# Fitting a helical minibinder to a Paraglomus occultum protein

A surface that mixes aromatic rings with charged side chains poses a double problem: a binder must cover the rings without stranding the charges away from water or a partner. The target here, 3763_t:CDS:1 from Paraglomus occultum (possibly a single domain of it), offers such a surface across helices and neighboring loops.

Target sequence: MTYSKVKVSNKADVHKKTQKRSKWSPKEDEWLRYYHNLYDGSWSKIAEELKGRDNRACYDRWTNHANPDINKKPLENREIEILKKNHKKYGNEWSKVVKGLVGRTPLQAKNYFNAEKKKSIT

Starting binder, 87 residues: SNLTKKEKIEEQVKEKQSEFNQKMFDVHIKIMDELSKIKEELEKMGETEETKKELEKKKKEYKKLFNKILEKEAKKMLKEIKKIEAQ

This is the structural model for those sequences.
């Protein structure tokens, strides 16, 4: 059962034109998690609640940062081996590079290789 | 600054909705904290198929609890809103 049956909608608050471009605050992430739970992942309903964030912003933030199932711990050596093998095969196709890694995001893979690139230059 | 009677009623309704969301947000945070503790304990036991099933079972139990509280609080909020709109 979802909240949608009991919500008194305020449709005048839909903000789809100029969107907020600032960083996501920790508090905003907490509300994203709350509304994701409340609306069972309906991005349109979630975006209606998060002033200044559209469907795409909510989806991207969820998939790369806010989803509790994301493993935020440092990459383990086993995971790094898989990333290196997949990167050799797929290049910078980060969604393919993370294949086979539970709880890891394309952004995590991209950040790892960008950091490694800086180390090899120095 | 000088709202019409209709606008004052709408603002009171919005305040009740905000109070409801804040209360349910607090419930959500408590549930997430409890699930985080359970996940940490199960990870210490190893990531077997049995521990994964137990975590999913706990997630489902807490989802049911959240929905039960949501229904109760939503009914209370709707009664309050009806009183406000009847003024």

All structures here were computed, and every gain, loss or lack of change is likewise an estimate rather than a measurement. Each step altered the parent sequence, meaning the best design up to that point.

## The middle of each binder helix

The first step, I29L in binder helix 1, was predicted to stabilize the complex. The starting design had no reliable docking arrangement, whereas this variant placed L29 against target E30. Leucine branches farther from the backbone than isoleucine and generally suits helices better, which may have helped the binder settle. The variant became the parent sequence.

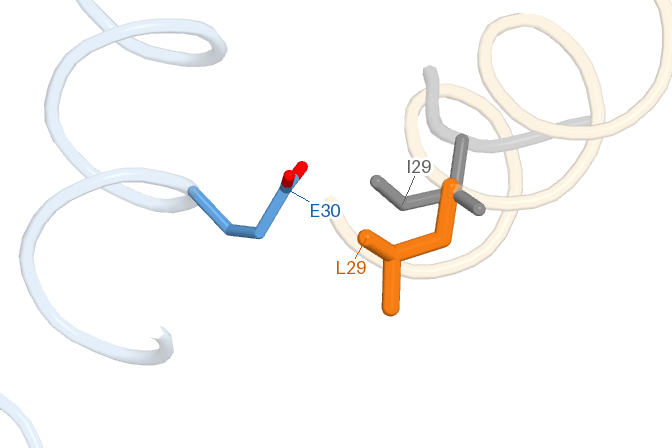
I29L beside target E30, with the old side chain gray, the new one orange and target residues blue. Only one of the repeated predictions is pictured each time, with dashes for its possible hydrogen bonds; a bond that most other predictions lack is treated as absent in the text.

L70N, in helix 2, was predicted to impair binding. Binder L70 had rested on target Y3 and L38, and with asparagine the binder could no longer be placed with confidence. A polar amide was probably a poor match for those nonpolar neighbors.

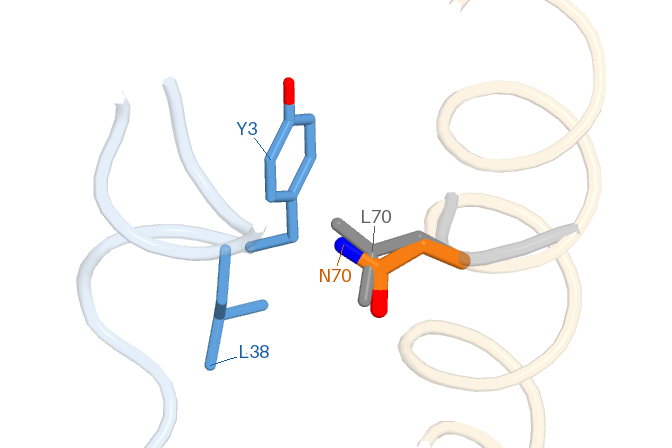
L70N overlaid on the parent's pose, with target Y3 and L38.

At the same position, L70A was predicted to destabilize the complex greatly, again leaving no dependable pose. Alanine is nonpolar but short, suggesting that this parent relied on leucine's reach toward target Y3 and L38. L70 stayed.

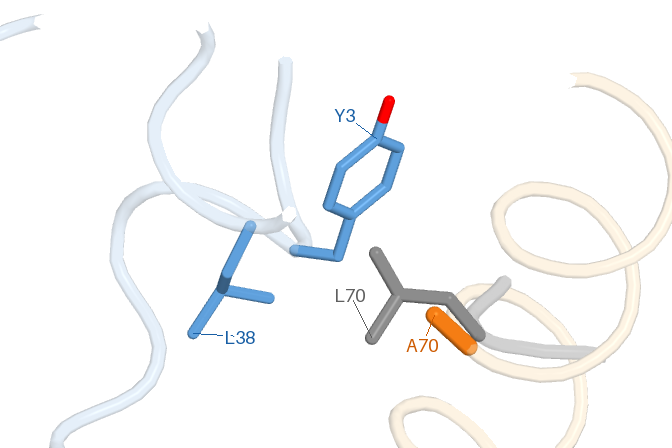
L70A overlaid on the parent's pose, with target Y3 and L38.

For F20M, in helix 1, the prediction was a large impairment of binding. Binder F20 had lain against target V6 and V8, and the methionine variant had no well-defined placement. A flexible chain may have been unable to replace the ring's broad, rigid surface.

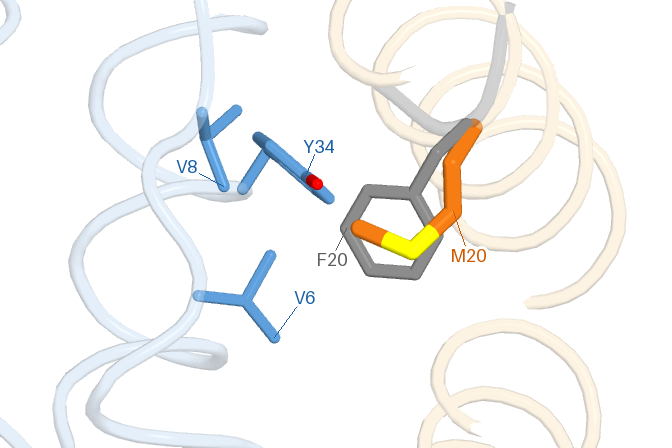
F20M overlaid on the parent's pose, with target V6, V8 and Y34.

F25K was predicted to destabilize the complex severely. Binder F25 had nestled against target E30, W31 and Y34, and with lysine the docking became uncertain. Although lysine could in principle pair with E30, covering the aromatic rings apparently mattered more.

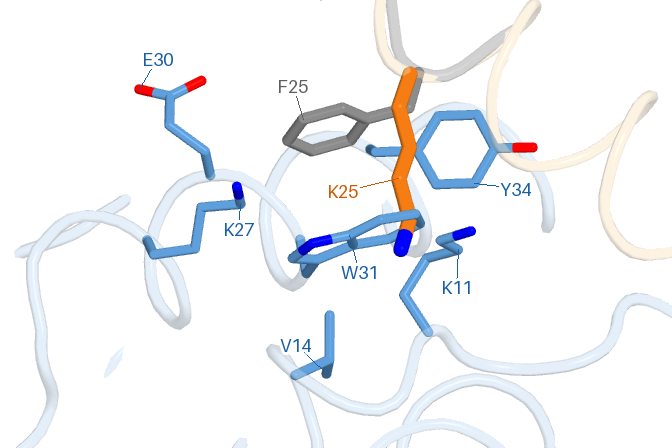
F25K overlaid on the parent's pose, with target K11, V14, K27, E30, W31 and Y34.

With N21H, binding was predicted to improve greatly. Binder N21 had touched target V8 and W31 and hydrogen-bonded to Y34 and the S9 backbone. Histidine gave up the V8, S9 and W31 contacts, but kept a hydrogen bond to Y34 while lying against both Y34 and Y35. Its ring is both polar and aromatic, a plausible fit for tyrosines. This variant, I29L/N21H, became the parent sequence.

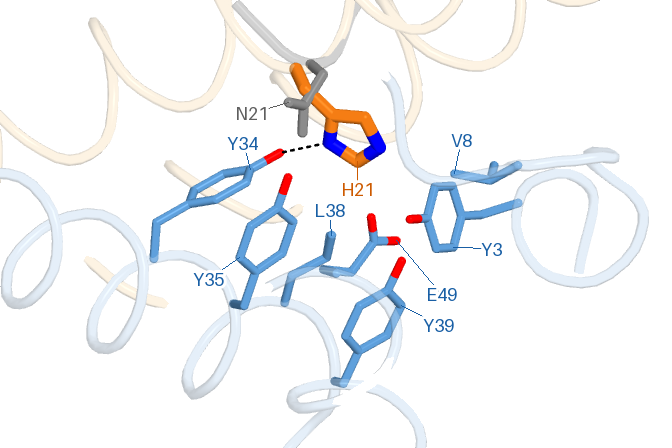
N21H with target Y3, V8, Y34, Y35, L38, Y39 and E49.

## Along the length of both helices

E11A, early in helix 1, was predicted to leave binding essentially unchanged. Neither side chain contacted the target consistently. Binder H28 picked up packing against target E30 without evident benefit, and the parent sequence was retained.

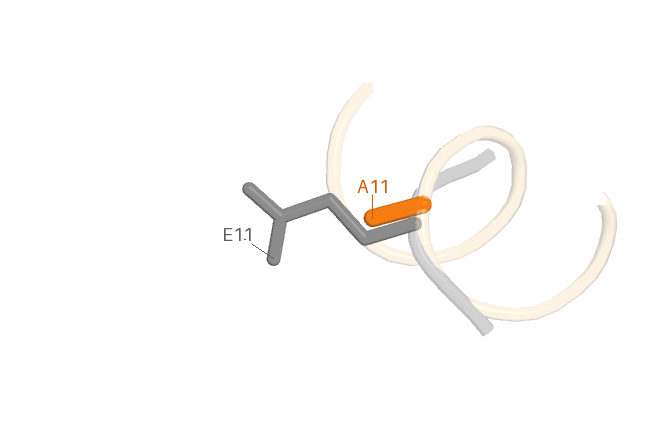
E11A, with no target residue near enough to draw.

The pair K14M/K63R was predicted to destabilize the complex sharply, and no reliable pose emerged. Binder K14 had made no lasting target contact, while K63, in helix 2, had hydrogen-bonded to target N37, including its backbone. Arginine keeps the charge but changes the donor geometry, which may have disturbed those bonds, though K14M could also have contributed.

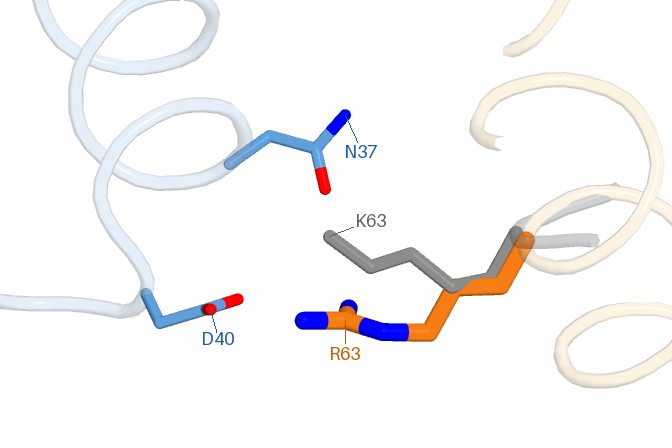
K63R overlaid on the parent's pose, with target N37 and D40.

F25M/E43P had little predicted effect on stability. Binder M25 covered target E30, W31 and Y34 as phenylalanine had, while P43 lost the salt bridge to target K73 and only grazed it. Elsewhere, binder H21 gained packing on target W31, and binder K39 reached the target loop, bonding to the P68 backbone and pairing with D69. Gains and losses may have cancelled, and neither substitution was kept.

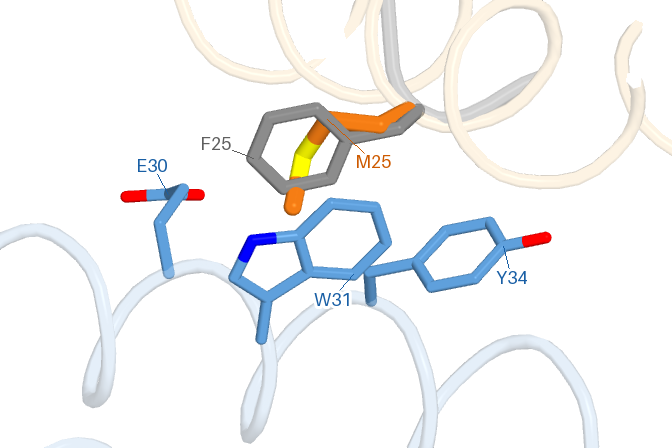
F25M with target E30, W31 and Y34.

L78F, late in helix 2, was also predicted to be roughly neutral. Neither residue touched the target persistently, so the larger ring seemingly had nothing to cover. L78 remained.

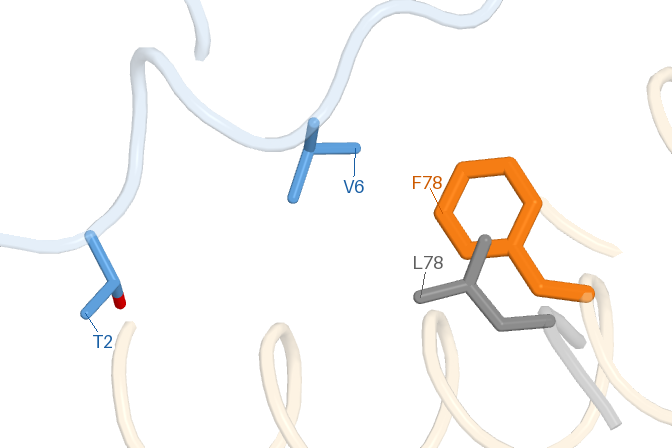
L78F with target T2 and V6.

Together, E15P/L70N were predicted to impair binding severely. Binder position 15 stayed clear of the target, and N70 only brushed target Y3 and L38, where leucine had packed. L70N had been unfavorable in an earlier parent, and proline may have added damage by interrupting helix 1's backbone hydrogen bonds.

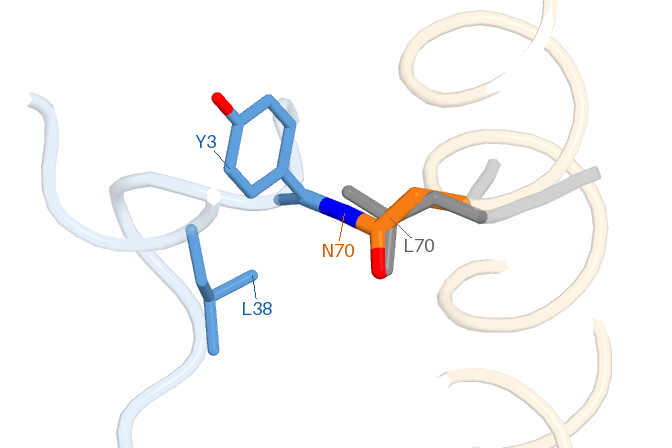
L70N with target Y3 and L38.

F25R/L29F was predicted to destabilize the complex. The binder adopted a different pose, in which R25 scarcely reached target E30 and left W31 and Y34, while F29 lacked leucine's contact with E30. As with lysine, a positive charge at binder position 25 seemed a poor trade for nonpolar packing, although L29F may share the responsibility.

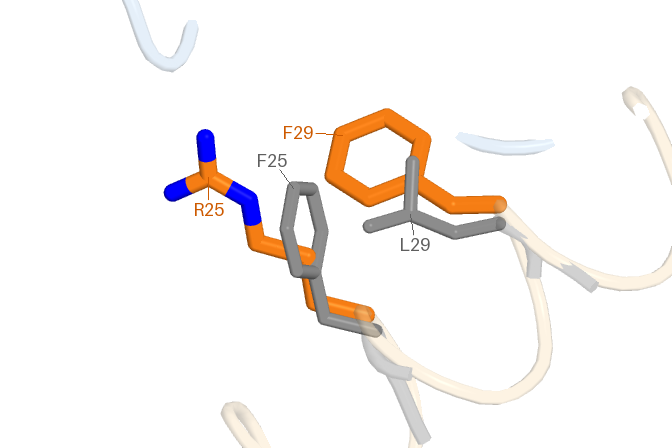
F25R/L29F, with the old binder overlaid on the new pose and no target residue near enough to draw.

For E43A, predicted binding stayed about level. The salt bridge from binder E43 to target K73 vanished, and binder H28 gained packing against target E30. That ion pair appeared dispensable, perhaps because water competes well for such charges. The parent sequence remained I29L/N21H.

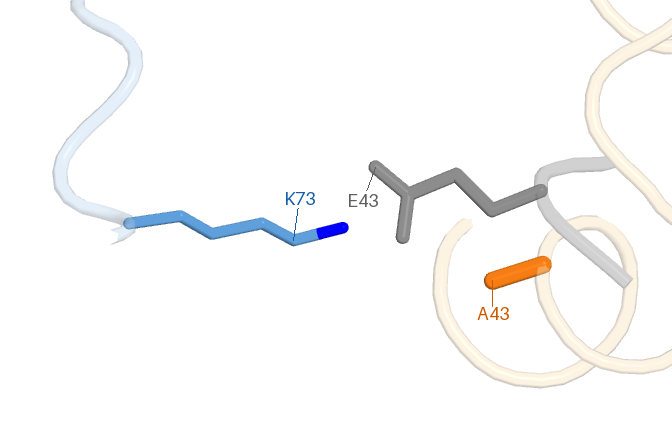
E43A with target K73.

## Around target Y34 and N37

H28Y/L70A was predicted to stabilize the complex. Binder H28 had hydrogen-bonded to target E30 and packed against R33 and Y34. Tyrosine dropped that bond but extended the packing to N37. Binder A70 left target Y3 and only skimmed L38, and as the pose shifted, binder F66 came to rest on L38. Binder L29 lost its contact with target E30, and binder E43 its bridge to target K73.

L70A alone had been strongly unfavorable in an earlier parent, so the larger ring at 28 and the repositioned F66 may have made leucine unnecessary. Since H28Y was never tested alone, the gain belonged to the pair, and both substitutions entered the parent sequence.

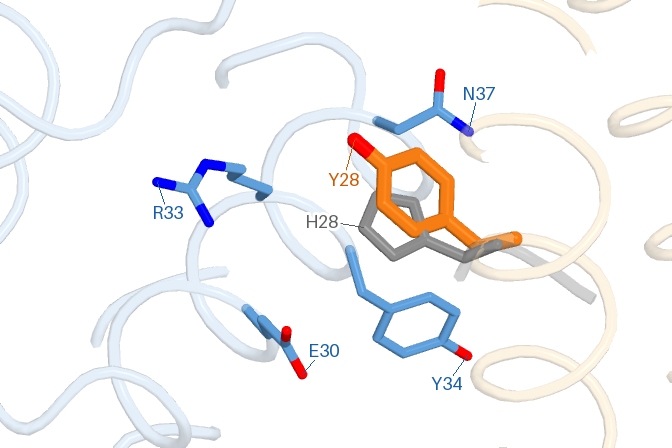
H28Y with target E30, R33, Y34 and N37.

F20L/H21R was predicted to impair binding greatly, leaving the docking unresolved. Binder F20 had by now only grazed target Y34 and L38, whereas H21 had bonded to Y34 and packed against Y34 and Y35. Losing the compact histidine ring was a plausible cause, but F20L could not be excluded.

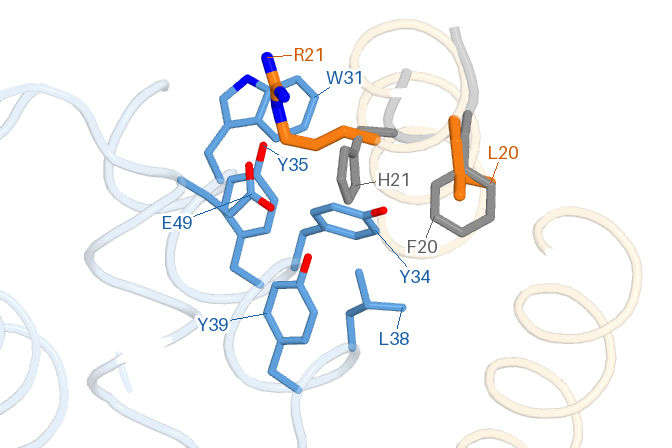
F20L/H21R overlaid on the parent's pose, with target W31, Y34, Y35, L38, Y39 and E49.

F66Y, in helix 2, brought a large predicted destabilization. Binder F66 had fitted against target Y34, N37 and L38, but tyrosine kept only a glancing contact with Y34. The pose shifted, separating binder Y28 from target N37, binder M32 from target P68, and binder K59 from its salt-bridge partner, target D69. Binder L29 regained target E30. The added hydroxyl probably found neither room nor a bonding partner.

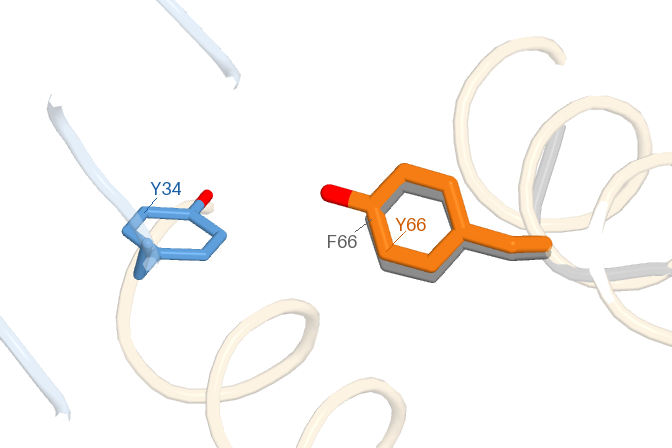
F66Y with target Y34, the old binder overlaid on the new pose.

The combination F20L/F25Y was predicted to impair binding severely. Binder L20 made no sustained target contact. In a shifted pose, binder Y25 still covered target E30, W31 and Y34 and added a hydrogen bond to E30, but lost phenylalanine's contact with K27. The new bond did not rescue the pair, and neither substitution could be singled out.

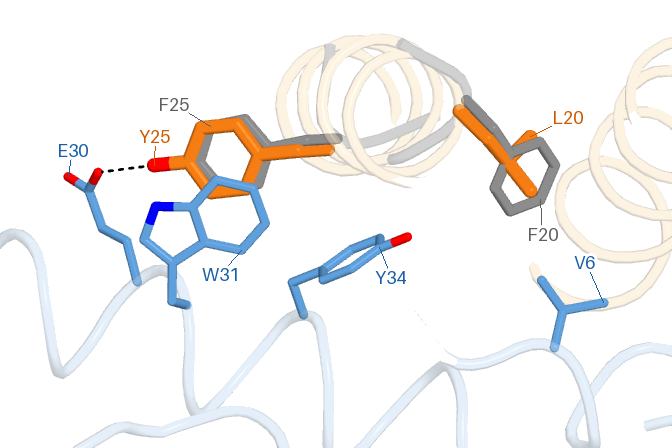
F20L/F25Y with target V6, E30, W31 and Y34, the old binder overlaid on the new pose.

With Y28R, the complex was predicted to be far less stable. Arginine still lay against target R33 and Y34 and hydrogen-bonded to N37, but it brought a positive charge close to R33, and the binder docked differently. Repulsion was a likely cause, since both tyrosine and the usually neutral histidine had been accommodated here.

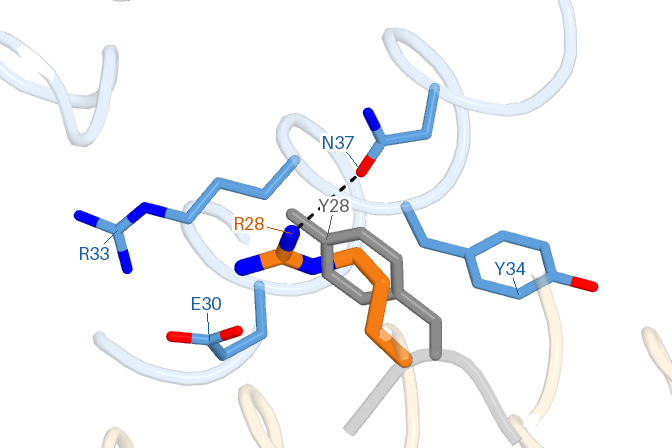
Y28R with target E30, R33, Y34 and N37.

F25W was predicted to destabilize the complex substantially. Tryptophan retained packing on target E30, W31 and Y34 but not K27. Binder F20 gained target L38, while binder H21 lost target Y35 and binder M32 lost target P68. The bulkier ring may have pried neighboring contacts apart, and F25 was retained.

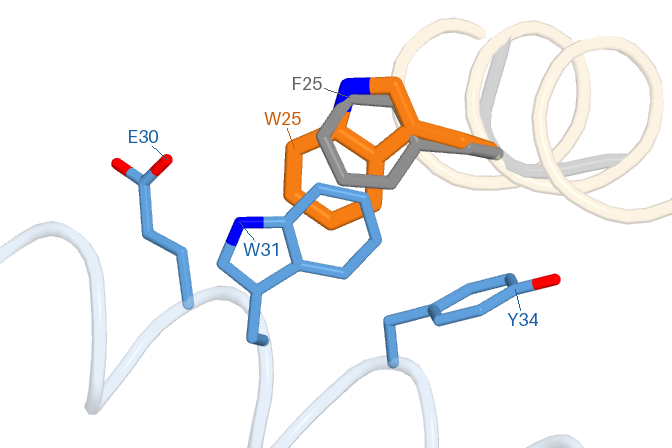
F25W with target E30, W31 and Y34, the old binder overlaid on the new pose.

## The whole interface

The best design carried N21H/H28Y/I29L/L70A. It was predicted to bind far better than the starting design, with a confidently modelled interface.

Final sequence: SNLTKKEKIEEQVKEKQSEFHQKMFDVYLKIMDELSKIKEELEKMGETEETKKELEKKKKEYKKLFNKIAEKEAKKMLKEIKKIEAQ

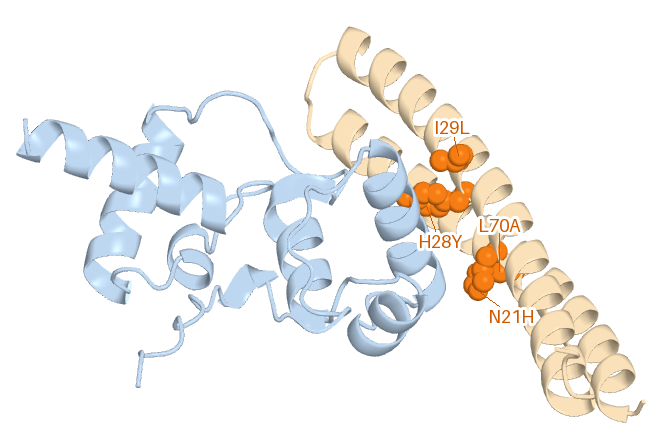
The final complex, with the target pale blue, the binder pale orange and side chains that differ from the start as orange spheres.

The predictions favored a binder that surrounded target Y34, as H21, M24, F25, Y28 and F66 did. Position 21 was best served by histidine, which could hydrogen-bond to Y34 while packing against it and Y35. Position 25 suited a moderately sized nonpolar side chain against target K27, E30, W31 and Y34: phenylalanine, or possibly methionine. Position 28 favored an uncharged ring beside target R33 and N37, and position 66 a plain phenyl ring against target Y34, N37 and L38.

Around this center, binder M32 covered target P68, binder K59 paired with target D69, and binder K63 bonded to target N37 and paired with D40. These contacts appeared worth preserving, although none of the three positions was tested alone. Binder F20 also seemed best kept, despite its light final contact, since every variant replacing it fared much worse.

The predictions argued against positive charge at binder positions 25 and 28, tryptophan at 25 and a ring hydroxyl at 66. Shortening L70 was tolerated only alongside H28Y, while the substitutions tried at 11, 43 and 78 offered no predicted gain.